The starting design is a 65-residue minibinder with two helices joined by a loop, and its target is a phage head spike fiber domain-containing protein from Lactobacillus.

Target: MRLFGGGEEFAKKKDVVNPNLFVGSKDFTGNWINMALVQQKDKYLDFTAICNVRPWNGIAQYIVVNKGDTFTASAYVKADAGFSFRWYVTLNADGEAGYKKVDVNPSSAAINGTGNWQKTSITFTVTGDSGAIKPRLEGDGSKSFWVAGMKLERGTVATPWCPAYSDYAMKSDLDALRAEIEQLKQK

Starting design: EFDPSDYDDPRVRALALNAREVLKDRLEAVDGPEFAGFSDEDKERLKQKARAITQRGFDAEAARL

The binder's first helix lies mainly against target loops, around N31, I33, Y62 and V64. Its connecting loop and second helix follow a helical stretch of the target from D173 to K185, mixing hydrophobic packing with salt bridges. All structures and binding outcomes here are predicted rather than measured. Each design edits the incumbent, meaning the best binder so far.

Q: In the binder's first helix, V22 rests against target N31 and W32. Does V22I leave predicted binding intact?

A: No, it impairs it. The design has no reliable pose, and the extra carbon may crowd the target loop.

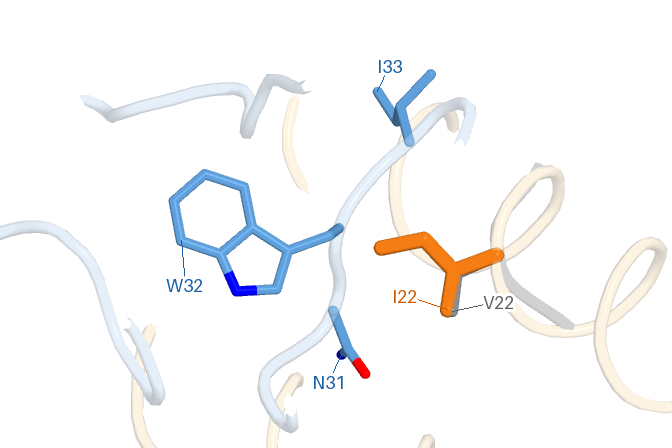
V22I overlaid on the incumbent's pose near target N31, W32 and I33, with the old side chain gray, the new one orange and target residues blue. Throughout, dashed lines are the polar contacts of just the one model drawn; only those that persist from model to model count as bonds in the text.

Q: F58, in the binder's second helix, only grazes target N31. Is F58D positive, negative or null for predicted affinity?

A: Negative, with no dependable placement on the target. So slight a contact does not explain this, though the ring may support the binder's own fold.

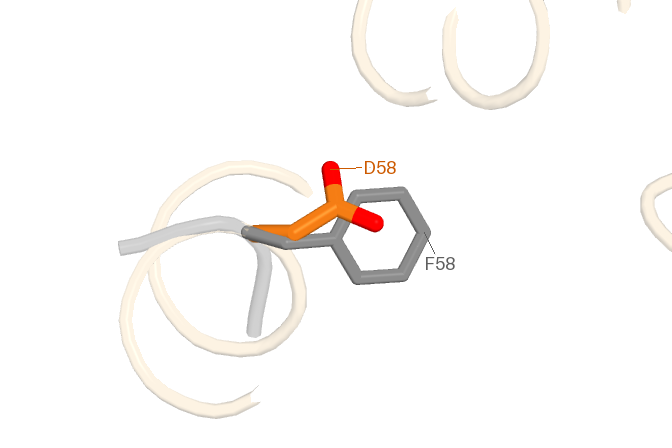
F58D overlaid on the incumbent's pose, with no target residue near enough to draw.

Q: Binder I53, in the second helix, leans on target L174. Does I53A render the binder less effective?

A: No, it is predicted to be about equally effective, and the incumbent stays. The pose shifts, leaving alanine just brushing target N31. Binder L17 gains contact with target Y62, and binder D25 hydrogen-bonds to the backbone of target N34, while packing on target Y99, G131 and V64 is reduced. These changes may cancel out.

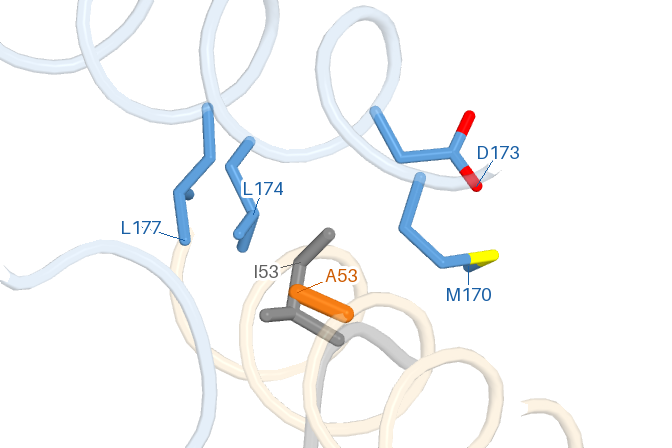
I53A with target M170, D173, L174 and L177.

Q: V22Y puts an aromatic ring where the binder's valine meets target N31 and W32. Should this design bind worse than the incumbent?

A: Yes, it is expected to bind worse. No convincing pose emerges, which again suggests limited room beside this loop.

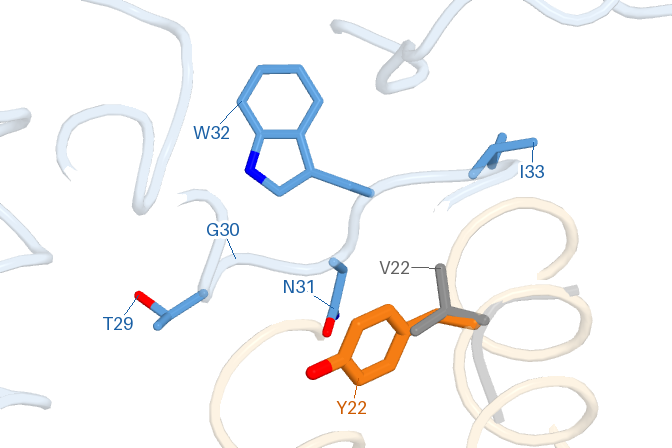
V22Y overlaid on the incumbent's pose beside target T29 through I33.

Q: Binder V22 touches target N31 and W32, while the backbone of second-helix T54 hydrogen-bonds to that same N31. Does V22M+T54H leave binding intact?

A: No, predicted binding suffers, and the pose is uncertain. Two larger side chains may crowd target N31, but their effects cannot be separated.

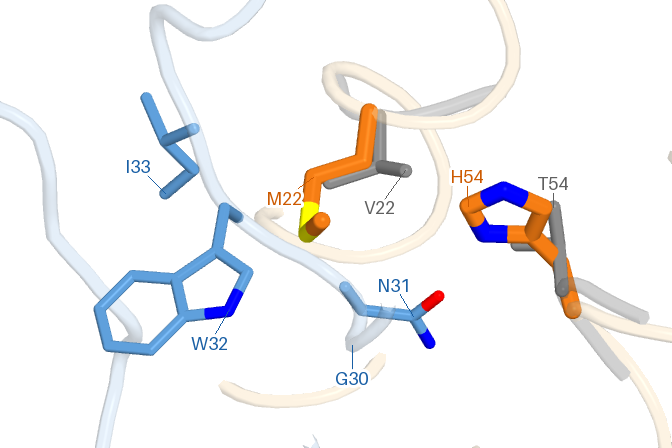
V22M+T54H overlaid on the incumbent's pose beside target G30 through I33.

Q: T54N alone changes the binder residue whose backbone bonds to target N31. Is it positive, negative or null for computed affinity?

A: Negative, and no trustworthy pose results. Asparagine has the same backbone, so that bond alone is no explanation; threonine's shape may help seat the helix.

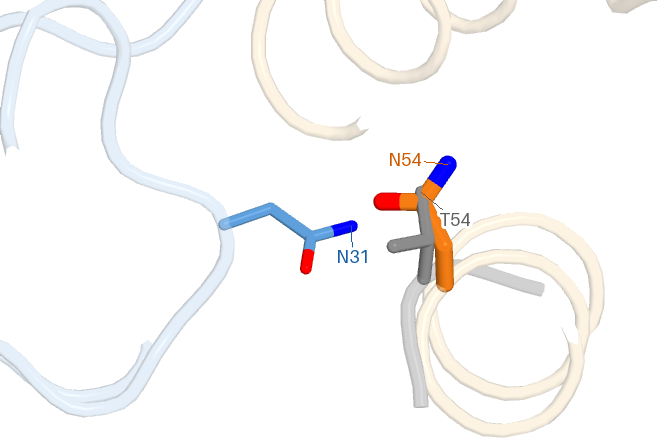
T54N with target N31.

Q: Binder N18, in the first helix, hydrogen-bonds to the backbone of target N31 and Y62 and touches target I33 and Y62. In the binder's loop, E34 lies against target K185 and forms a salt bridge with it. Does N18S+E34W make the binder less effective?

A: Yes, less effective in the prediction, with no settled pose. Serine may be too short for those hydrogen bonds, and tryptophan cannot form the salt bridge. Either could be responsible.

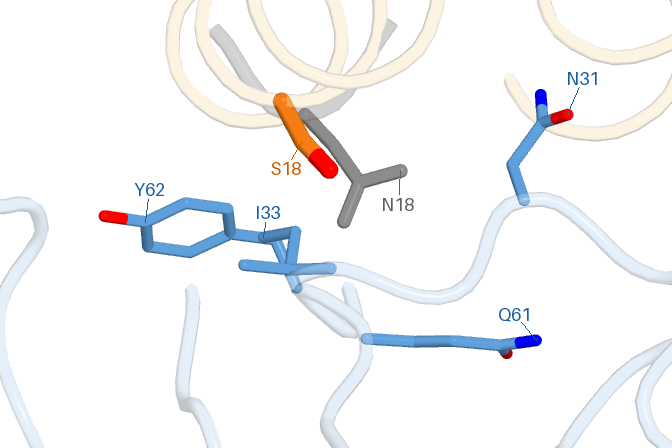
N18S overlaid on the incumbent's pose near target N31, I33, Q61 and Y62.

Q: N18D+I53E places acids where the binder bonds to the backbone of target N31 and Y62 and where it meets target L174. Should it bind worse than the incumbent?

A: Yes, it is predicted to, and it cannot be placed reliably. Aspartate lacks asparagine's hydrogen-bond donor, and glutamate may be repelled by target D173, though neither edit is isolated.

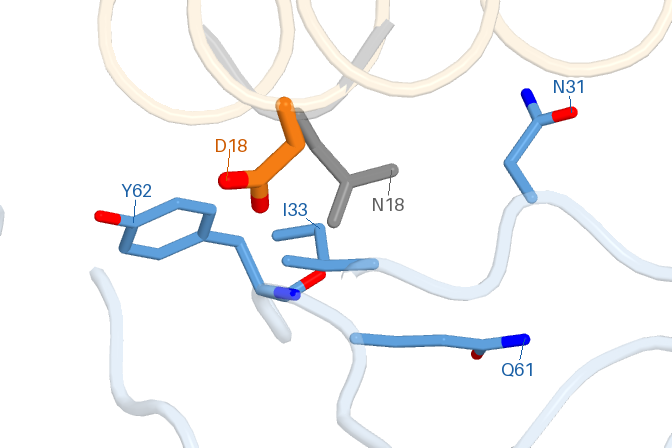
N18D overlaid on the incumbent's pose near target N31, I33, Q61 and Y62.

Q: V22E brings a charge to the binder's contact with target N31 and W32. Does it leave predicted binding intact?

A: Probably not, although the decline is uncertain. There is no dependable pose, and a longer, charged side chain may fit this spot poorly.

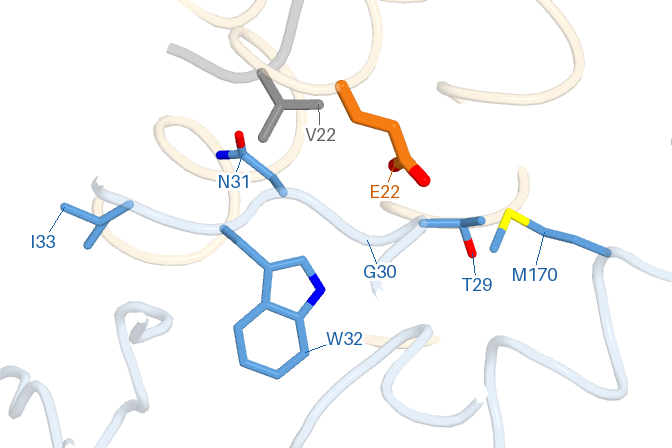
V22E with target T29 through I33 and M170.

Q: A60, in the binder's second helix, scarcely reaches target S166. Is A60L positive, negative or null for predicted affinity?

A: Strongly positive, and this design becomes the incumbent. Leucine nestles against target S166, A169 and M170. It likely covers a partly hydrophobic patch beyond alanine's reach, extending the interface.

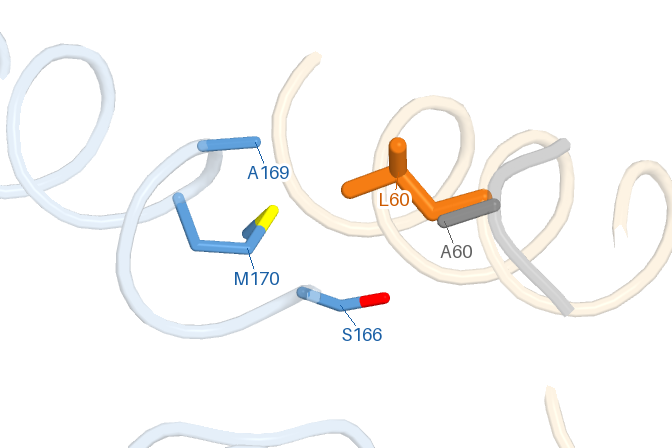
A60L with target S166, A169 and M170.

Q: In the incumbent's first helix, L17 touches target Y62 and E96, and V22 touches target N31, W32 and I33. Does L17E+V22S render the binder less effective?

A: No, it is predicted to be more effective, and both edits join A60L in the incumbent. E17 still meets target Y62, though near the like charge of target D94, and S22 rests only on target N31. Binder D25 gains a hydrogen bond to the backbone of target M35. Binder N18 now packs against target N31 and Q61, giving up its bond to the N31 backbone and its contact with target I33. The smaller serine may let the helix settle, but neither edit can be credited alone.

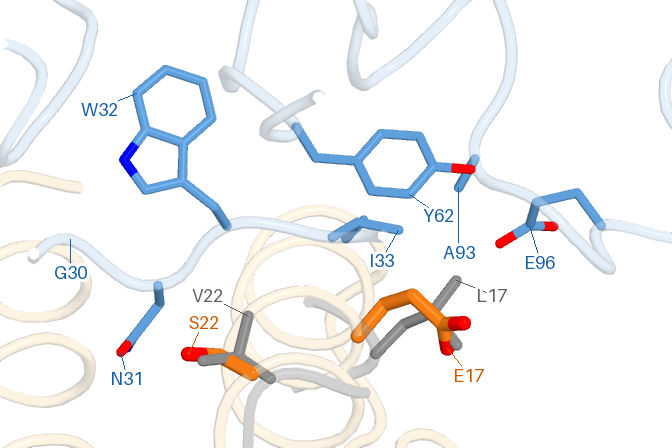
L17E+V22S with target G30 through I33, Y62, A93 and E96.

Q: Binder R13, in the first helix, just skims target E96, as binder F58 does target N31. Should R13A+F58V bind worse than the incumbent?

A: Yes, it is expected to bind far worse, with no credible pose. These faint contacts do not account for the drop; one or both residues may help maintain the binder's shape.

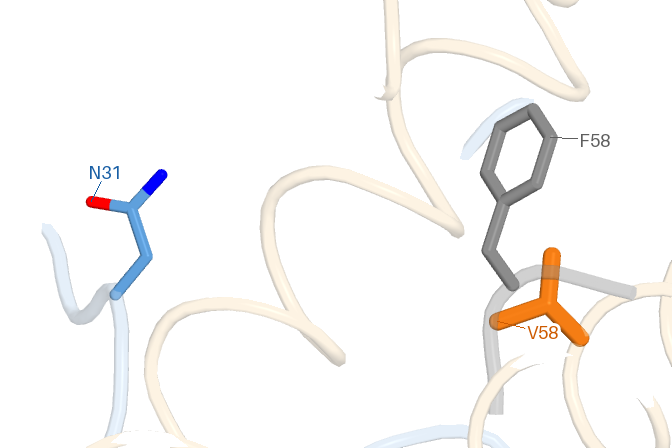
F58V with target N31.

Q: Binder D25, in the first helix, lies against target M35 and A36 and hydrogen-bonds to their backbone. Does D25V leave binding intact?

A: No, it severely impairs predicted binding. Valine makes no lasting target contact. Its side chain cannot accept hydrogen bonds, so the binder likely loses an important polar anchor.

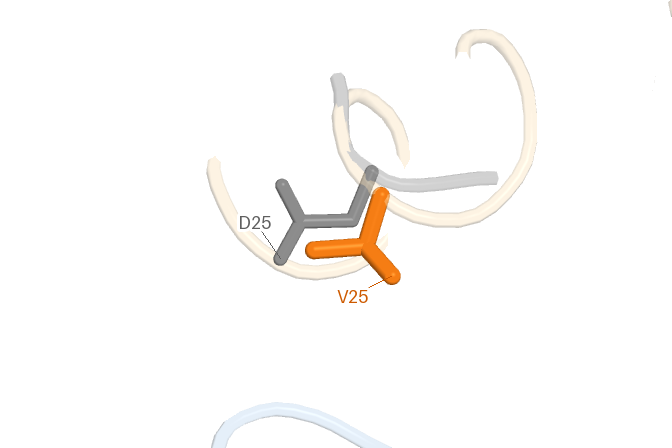
D25V with the incumbent overlaid on the new pose and no target residue near enough to draw.

Q: Binder K49, in the second helix, lies along target L177 and E180, forming a salt bridge with the latter. Is K49S positive, negative or null for modelled affinity?

A: Essentially null, so the edit is not kept. Serine hydrogen-bonds to target E180, and binder L46 gains contact with that residue, plausibly making up for the lost bridge.

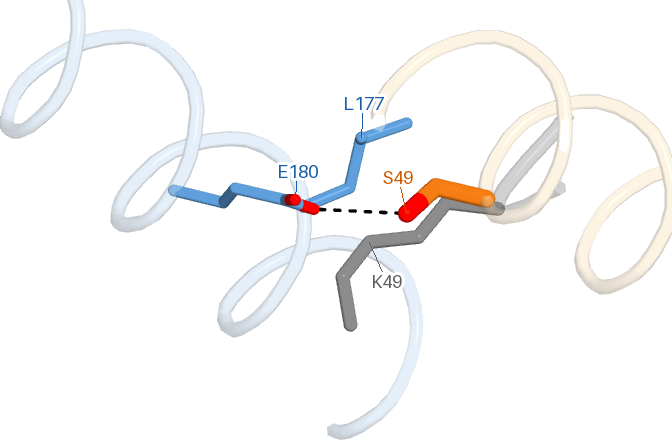
K49S with target L177 and E180.

Q: The binder's first-helix R26 hydrogen-bonds to target N31 and the backbone of target T29 and G30. Its second-helix R45 forms a salt bridge with target E180. Does R26N+R45N make the binder less effective?

A: Yes, it is predicted to be less effective. Neither asparagine holds a steady target contact, although binder I53 picks up target L177. Lost reach and charge probably matter, at one position or both.

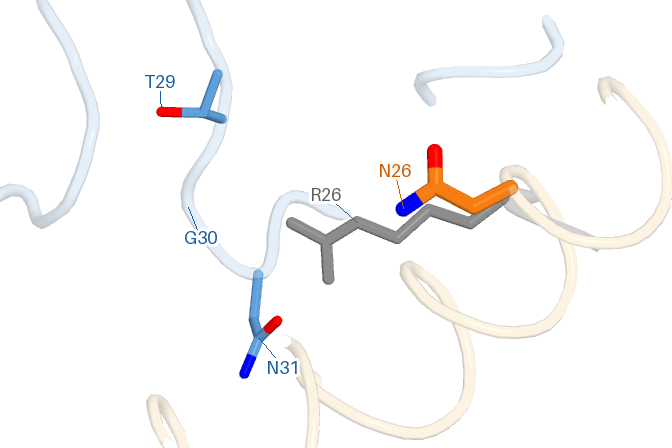
R26N with target T29, G30 and N31.

Q: In the binder's second helix, L46 touches target L184, while R56 rests on target M170 and pairs with the charge of target D173. Should L46Y+R56W bind worse than the incumbent?

A: Yes, far worse by prediction, with no reliable pose. Bulky rings may not fit between the helices, and tryptophan cannot keep the salt bridge, but each edit's share is unknown.

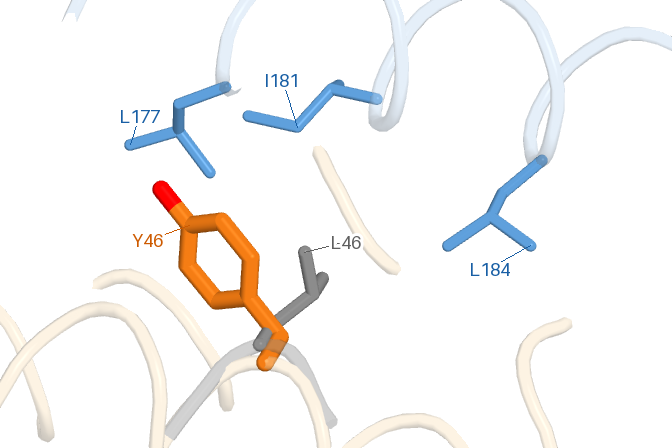
L46Y overlaid on the incumbent's pose near target L177, I181 and L184.

The best design overall carries L17E+V22S+A60L. Its interface is modelled with confidence, and it is predicted to bind far better than the start.

Final design: EFDPSDYDDPRVRALAENARESLKDRLEAVDGPEFAGFSDEDKERLKQKARAITQRGFDLEAARL

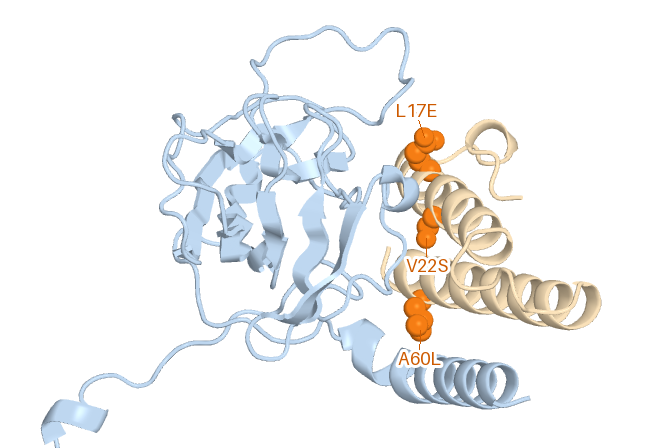
The final complex, with the target pale blue, the binder pale orange and the side chains from L17E+V22S+A60L as orange spheres.

The predictions favor a binder that grips two parts of this target. Along the target's helical stretch, the clearest gain comes from leucine at binder position 60, reaching target S166, A169 and M170. Binder F35, F38 and L46 add hydrophobic packing, bordered by salt bridges from binder E34, D42, R45 and R56. Binder positions 49 and 53 are more forgiving, accepting serine and alanine respectively.

At and beside the target's loops, the predictions favor polar side chains that bond to backbone: aspartate at binder position 25 and, on the evidence of paired edits, asparagine at 18 and arginine at 26. They also favor a small residue at 22, with serine doing well alongside glutamate at 17, and keeping binder T54 and F58. They argue against enlarging position 22, putting valine at 25, or introducing large aromatics at 46 and 56 together.